# Tuning a minibinder against an ester cyclase

The starting design was a 63-residue minibinder with three helices and a strand that lay along a strand of its target, an ester cyclase from the Enterobacter cloacae complex. All structures and binding outcomes here are computational predictions, and none has been measured.

Target sequence: FIQQSPLAVNFIDKTPPEGRKQGPEGAILASRAFRTAVPDLRCDVEQMIISGNRVVSHLHFHGTFTGTFGELKGKGQKIDFIATDIYEINDGKIVANWHIEDNLTLMKQLGAL

Starting binder: QVYFEIYSESERELYLSIFRAMRHARESGVGDDDFVVVTLEELQEIEDANADDRPELEALFNQ

Computed backbone of the complex, before any changes:
């Protein structure tokens, strides 16, 4: 496991879901899990707000659930949901992130509800 | 390089967009108590104007 990323070594997830590891590893594992479920996953940035060392990104994720997510197997369901991230930046690295997504929509699309 | 297999290209593009937008805001003189809104169209314009900076920005991923 080799990790090089725009996330600082001391990166802090400020809104960690249950079980997420702190530091860049948590973010990488989450990205890997999603890409296993949705190999064609794309993230479009709809807009950004930048002030000092803070960035807010309004994001639109889309793709097709064709892989696996935990015990769920994809049947080609459309993935289409929004999220917002707040990033704190220091010395060219992301040192913190606050994340919220339309998790109800996502869980319904995955068939987890 | 194994690193690229860990991150998707879309996630790399997101991080590049963030750093380009921050550089743009700083060069525009936005103060710490002020802000700038950068639309998708403006992000694309910033990317087009700085297309040759990708190796420099991606080097930050290796720090």
């Amino acid at each position: 496991f080799i990790q090089q990323s725009p996330l600082a070594v001391n990166f802090i997830d400020k809104t960690p879901p249950e079980g997420r590891k702190q530091g860049p590893e948590g973010a990488i594992l989450a990205s890997r899990a999603f890409r296993t479920a949705v190999p064609d996953l794309r993230c479009d940035v709809e807009q950004m707000i930048i002030s000092g060392n803070r960035v807010v990104s309004h994001l639109h994720f889309h793709g097709t659930f064709t892989g696996t997510f935990g015990e769920l197997k994809g049947k080609g369901q459309k993935i289409d949901f929004i999220a917002t991230d707040i990033y704190e930046i220091n010395d060219g690295k992301i040192v913190a992130n606050w994340h919220i997504e339309d998790n109800l929509t996502l869980m319904k699309q995955l068939g987890a509800l | 390089q194994v690193y690229f297999e860990i991150y998707s290209e879309s996630e790399r593009e997101l991080y590049l967009s963030i750093f380009r937008a921050m550089r743009h805001a700083r060069e525009s003189g936005v103060g710490d108590d002020d802000f700038v809104v950068v639309t998708l169209e403006e992000l694309q314009e910033i990317e087009d104007a700085n297309a040759d900076d990708r190796p420099e920005l991606e080097a930050l991923f290796n720090q």

The binder's V36, V38 and L40 formed backbone hydrogen bonds with target I50, M48 and E46, respectively. From its first helix, I18 and M22 covered a hydrophobic patch of target M48, V55, Y87 and I89, while Y15 and F19 lay toward target P6, G92 and I94. The binder's opening loop reached target R35, and its last helix rested on target Q4, S5 and P6.

Each step began from the best design so far, and replacements were carried forward only if they improved the prediction.

## Step 1: A21K+L60Y

Binder A21 grazed target M48 and I50, and binder L60 grazed target G92 and K93. A21K+L60Y weakened predicted binding. The variant had no reliable pose, so there were no new contacts to read. A long, charged lysine may fit poorly beside hydrophobic residues, but the tyrosine could also have been responsible.

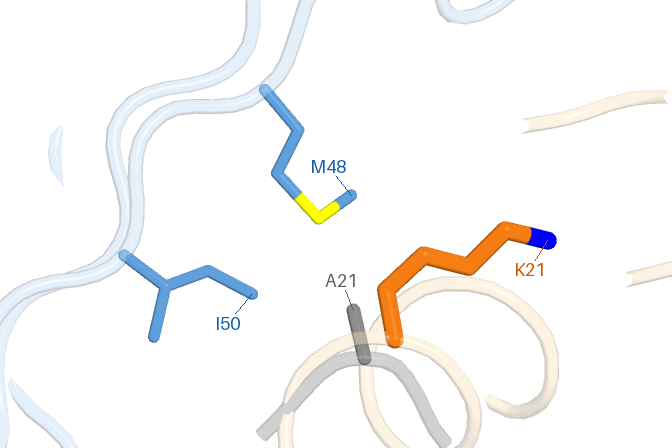
A21K beside target M48 and I50, with the old side chain in gray, the new one in orange and target residues in blue. The close-ups each come from a single predicted structure, whose polar contacts are dashed; the discussion ignores those that don't recur across predictions.

## Step 2: S8D+V37I

Binder S8 lightly touched target R35, while binder V37 brushed target Q47, M48 and I49. Predicted binding with S8D+V37I held. The aspartate formed a salt bridge with target R35, and the isoleucine remained peripheral. An added charge pair may only repay the cost of displacing water.

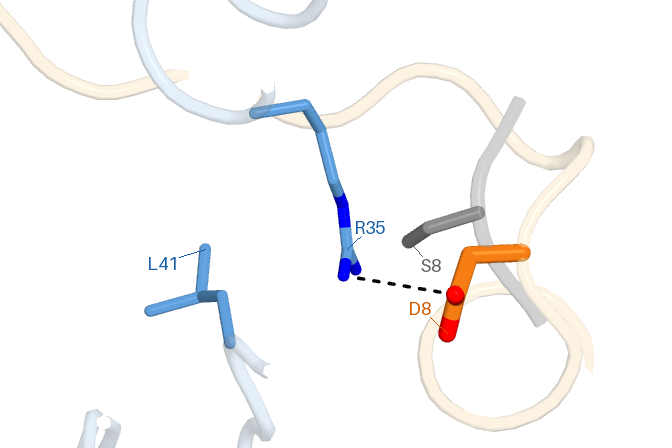
S8D with target R35 and L41.

## Step 3: Y15F+F19L

In the binder's first helix, Y15 rested against target P6 and I94, and F19 against target G92. With Y15F+F19L installed, the design was predicted to be a superior binder, and it became the best design so far.

Both new side chains kept those partners, and binder Q1 gained hydrogen bonds to target D13, R20 and H99. Dropping the tyrosine hydroxyl may suit a nonpolar site between proline and isoleucine, though neither replacement was tested alone.

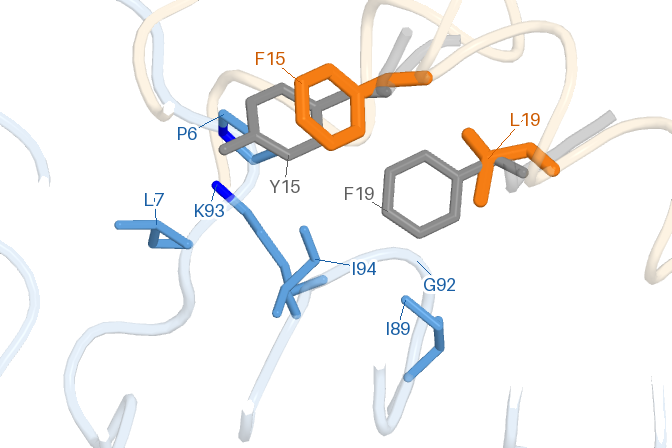
Y15F+F19L among target P6, L7, I89, G92, K93 and I94.

## Step 4: E5D+E11K

Binder E5 now contacted target Q3 and I28 and made a salt bridge with target R32, while binder E11 made one with target R35. When E5D+E11K was applied, predicted binding went down. The shorter aspartate switched to target R35, which the lysine only skimmed. Losing the target R32 pairing and putting a positive charge near an arginine are both plausible costs.

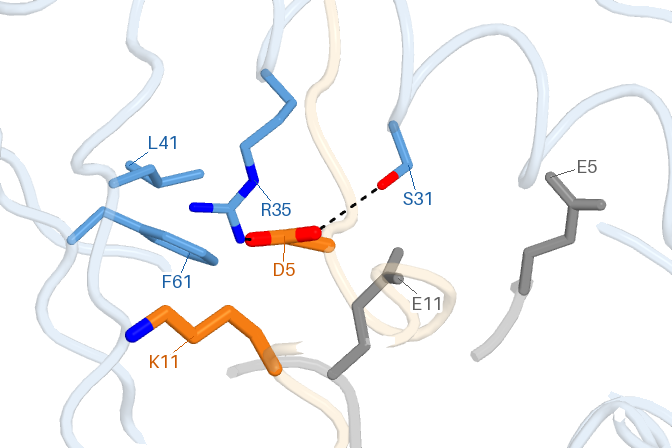
E5D+E11K near target S31, R35, L41 and F61, with the old binder laid onto the new pose.

## Step 5: L14M+V36S

Binder L14 sat loosely near target V45, M48, L59 and Y87. Binder V36 held target I50 through both backbone and side chain. L14M+V36S weakened modelled binding. Methionine settled against target V45, while serine kept the backbone bond but lost the packing. A small polar group is probably a poor partner for isoleucine, although the methionine may share the blame.

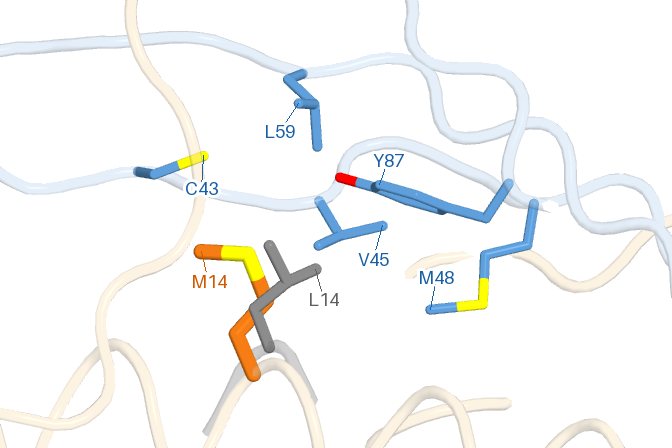
L14M among target C43, V45, M48, L59 and Y87.

## Step 6: M22A

Binder M22 nestled among target I50, N53, V55 and I89. Predicted binding with M22A worsened sharply, and no dependable pose remained. This lone replacement suggests that the patch needs a substantial hydrophobic side chain, with more reach than alanine's methyl group.

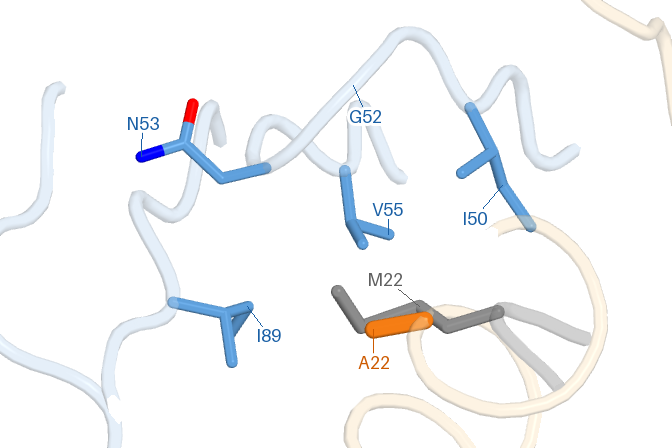
M22A with target I50, G52, N53, V55 and I89.

## Step 7: Y7G

Binder Y7 made only glancing contact with target F1 and Q3. With Y7G installed, the design was predicted to be an equivalent binder. Glycine found no consistent partner and a few neighboring contacts disappeared, suggesting that the ring contributed little in this pose.

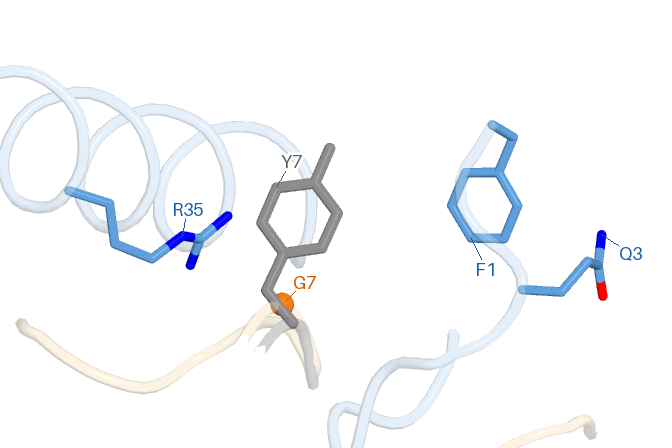
Y7G with target F1, Q3 and R35.

## Step 8: E5L+R12H

Binder E5 engaged target Q3, I28 and R32, and binder R12 hydrogen-bonded to target Q4. When E5L+R12H was applied, predicted binding went down steeply, and the binder could not be placed with confidence. Leucine cannot form a salt bridge and histidine has less reach than arginine, so either could have removed a useful polar link.

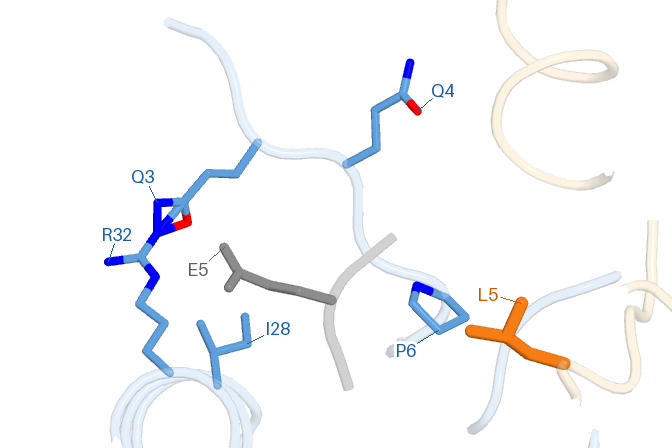
E5L near target Q3, Q4, P6, I28 and R32, with the variant laid onto the earlier design's pose.

## Step 9: E11V+V38F

Binder E11 paired with target R35, while binder V38 bonded to the backbone of target M48. E11V+V38F had no clear effect on predicted binding. The pose shifted, the salt bridge vanished, and phenylalanine added packing against target I50 while keeping the backbone bond. A gain and a loss may have cancelled.

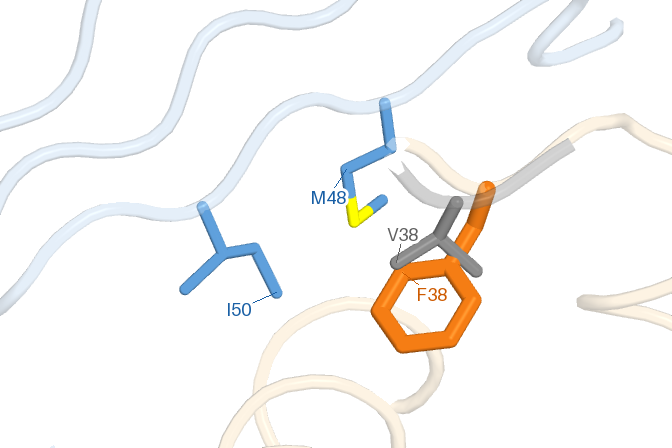
V38F beside target M48 and I50.

## Step 10: Q1M+E5S

Binder Q1 hydrogen-bonded to target D13, R20 and H99, and binder E5 met target Q3, I28 and R32. Computed binding with Q1M+E5S held. Methionine lay against target F34 and F61, with backbone bonds to target H99 and E101, while serine retained only target I28. The salt bridge to target R32 thus seemed dispensable, at least alongside the new methionine contacts.

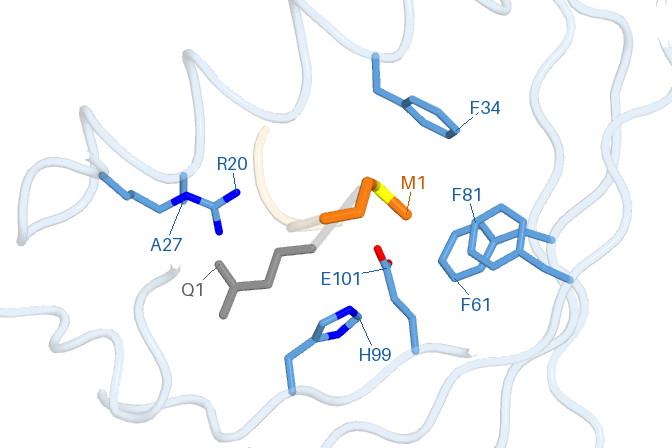
Q1M among target R20, F34, F61, H99 and E101.

## Step 11: A25I+F61D

Binder A25 sat against target I50, and binder F61 shared a backbone hydrogen bond with target K93. With A25I+F61D installed, the design was predicted to be a far inferior binder, with no trustworthy pose. Isoleucine may have crowded a tight spot, or trading an aromatic ring for a charge may have unsettled the last helix.

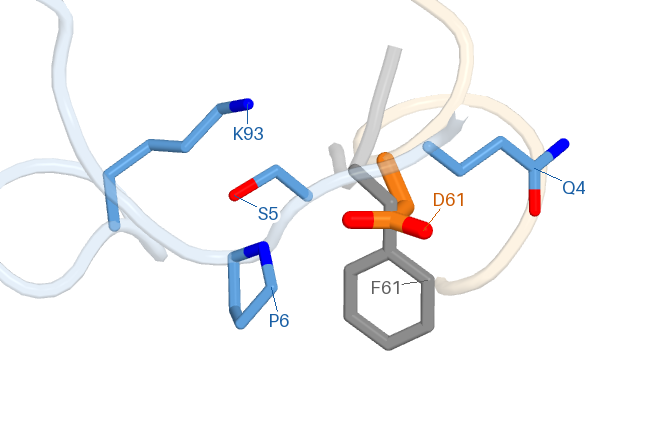
Binder F61D near target Q4, S5, P6 and K93, with the variant laid onto the earlier design's pose.

## Step 12: S8Q+L43W

Binder S8 had no stable partner, whereas binder L43, in the second helix, pressed against target V45 and M48. When S8Q+L43W was applied, expected binding went down a long way. No convincing pose emerged. An oversized tryptophan is the likelier cause, but the glutamine cannot be ruled out.

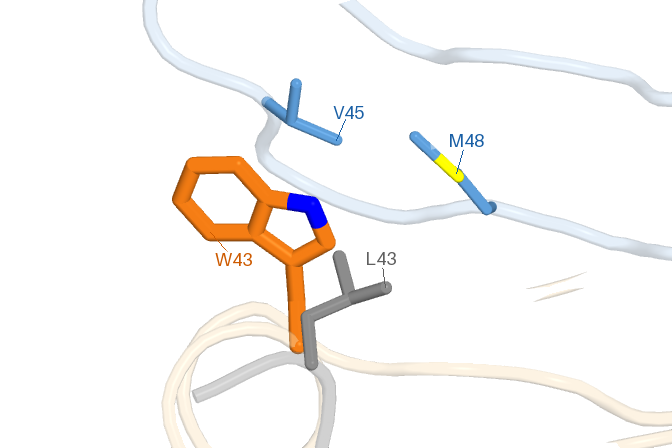
L43W beside target V45 and M48.

## Step 13: I6D

I6, in the binder's opening loop, lay against target Q4 and P6 and bonded to the former's backbone. I6D left predicted binding about the same. In a shifted pose, aspartate touched target I28, made a salt bridge with target R32 and gained a backbone bond to target R35. Binder Q1 lost its hydrogen bonds, so the loop apparently traded one set of contacts for another.

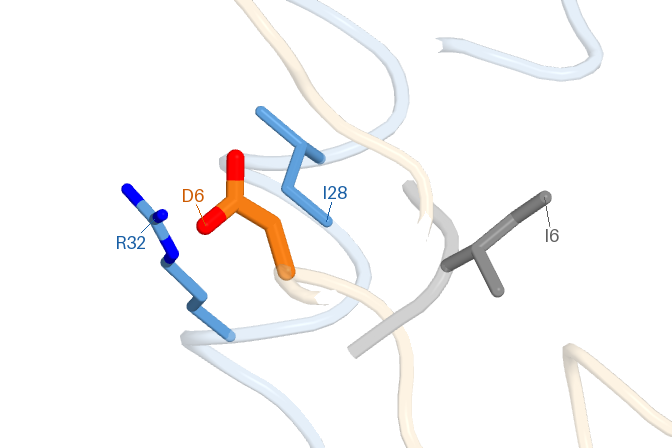
I6D near target I28 and R32, with the old binder laid onto the new pose.

## Step 14: V38Y

Binder V38 offered just its backbone bond to target M48. Predicted binding with V38Y improved, and the replacement was carried forward.

Tyrosine kept that bond and reached target I50, while binder Y7, S8 and L14 picked up contacts elsewhere. An aromatic ring probably covers this hydrophobic strand better than valine does. Phenylalanine made the same contact in step 9 without a net gain, so either E11V masked a benefit or the hydroxyl matters.

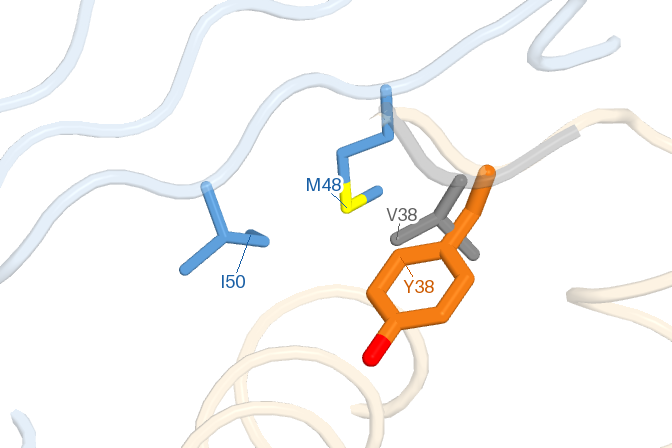
V38Y beside target M48 and I50.

## Step 15: L40A

L40, in the binder's second helix, made a backbone bond with target E46. With L40A installed, the design was modelled as a superior binder and became the best design so far. Alanine preserved the bond, while binder Y7 and S8 lost their recent packing. The leucine side chain seemed unnecessary, but the contacts do not explain the gain.

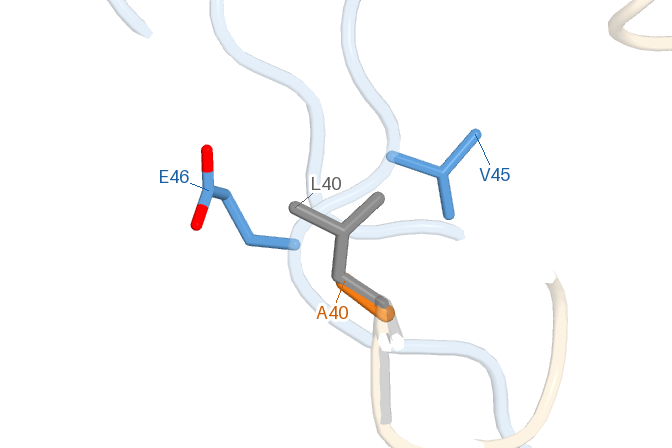
L40A beside target V45 and E46.

## Step 16: I6D

Binder I6 now rested along target Q4, S5 and P6. When I6D was applied to this design, predicted binding stayed flat. The pose moved again, bringing aspartate to target I28, R32 and R35. Binder E5 and E11 lost their salt bridges, which may have offset the new one to target R32.

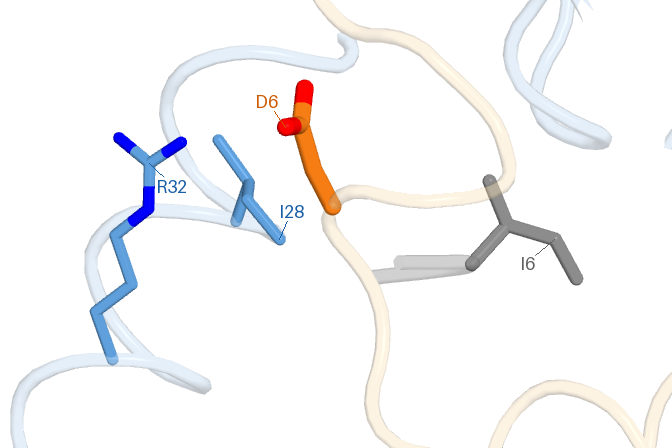
I6D with target I28 and R32, the old binder overlaid on the new pose.

## Step 17: I6D+L19F

Binder I6 still lay along target Q4, S5 and P6, and binder L19 touched target G92. I6D+L19F improved predicted binding, and both replacements were kept.

The pose shifted, with aspartate against target I28 and sharing a backbone bond with target R35. The restored phenylalanine spread across target I89, G92, K93 and I94. Comparison with step 16 credits L19F, at least when binder D6 is present. The same ring had reached only target G92 in the starting design, so its value probably depends on the pose and its neighbors.

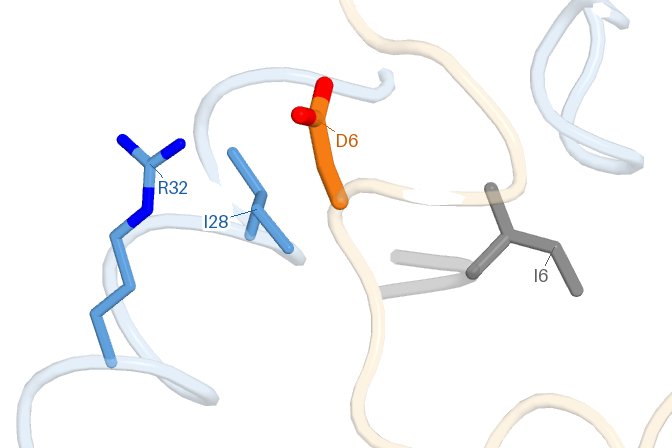
I6D beside target I28 and R32, with the old binder superimposed on the new pose.

## Step 18: Y38L+E58S

Binder Y38 covered target I50, and binder E58 leaned on target Q3. Predicted binding with Y38L+E58S worsened. Leucine kept the backbone bond to target M48 but lost target I50, serine moved to target F1, and the binder's last helix lost hydrogen bonds. This fits a preference for a ring at binder position 38, although E58S may have contributed.

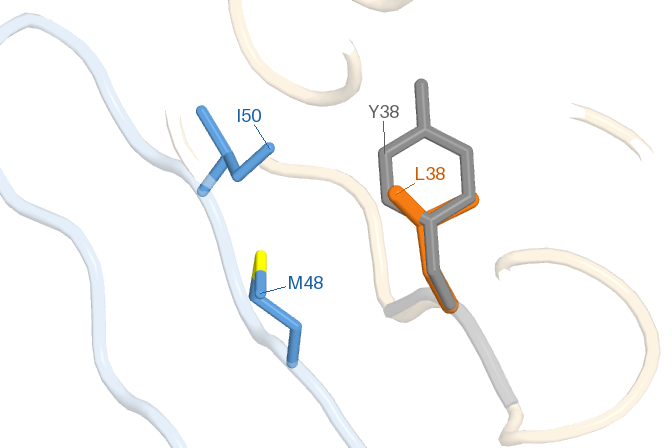
Y38L beside target M48 and I50.

## Step 19: M22I+V37I

Binder M22 contacted target I50, V55 and I89, and binder V37 rested on target I49. With M22I+V37I installed, the design was predicted to be an equivalent binder, so the pair was not kept. Binder I22 retained target V55 and I89, binder A25 took up target I50, and binder I37 stayed on target I49. Unlike alanine, isoleucine seemed large enough to stand in for methionine.

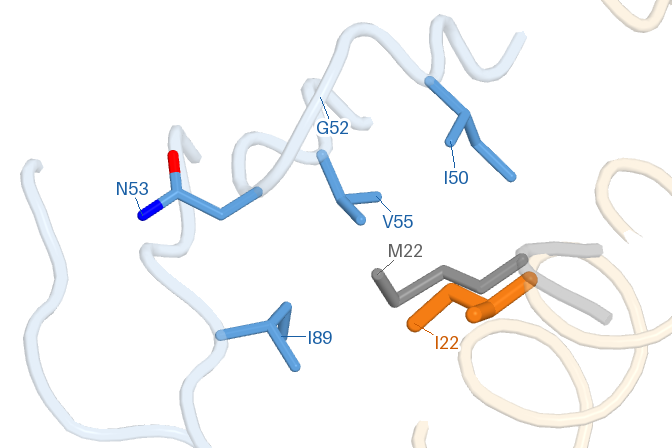
M22I with target I50, G52, N53, V55 and I89.

## The resulting design: I6D+Y15F+V38Y+L40A

The best design overall came from step 17 and was predicted to bind far better than the start, with a confidently modelled interface. Binder position 19 ended as it began, with phenylalanine.

Final binder: QVYFEDYSESERELFLSIFRAMRHARESGVGDDDFVVYTAEELQEIEDANADDRPELEALFNQ

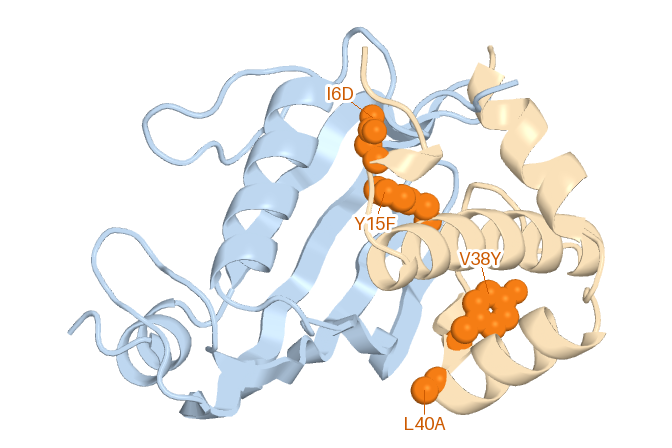
The whole final complex, with the target in pale blue, the binder in pale orange and side chains that differ from the start as orange spheres.

## What this target wants from a binder

The predictions favored backbone pairing surrounded by well-fitted hydrophobic side chains. Binder positions 36, 38 and 40 supplied the pairing with target I50, M48 and E46. The preferred set was valine at 36, tyrosine at 38 to cover target I50, and a small alanine at 40.

On the binder's first helix, they favored phenylalanine at 15 against target P6, L7 and I94, and, alongside aspartate at 6, phenylalanine at 19. Binder I18, never varied, sat on the hydrophobic patch from start to finish. Binder position 22 needed nonpolar bulk such as methionine or isoleucine. The opening loop accepted several arrangements, but new salt bridges to target R32 or R35 brought no clear predicted gain.

The clearest thing to avoid was shrinking binder M22 to alanine. The other warnings came from paired replacements and are less certain: larger side chains at binder positions 21, 25 and 43, serine at 36, leucine at 5 or 38, lysine at 11 and aspartate at 61.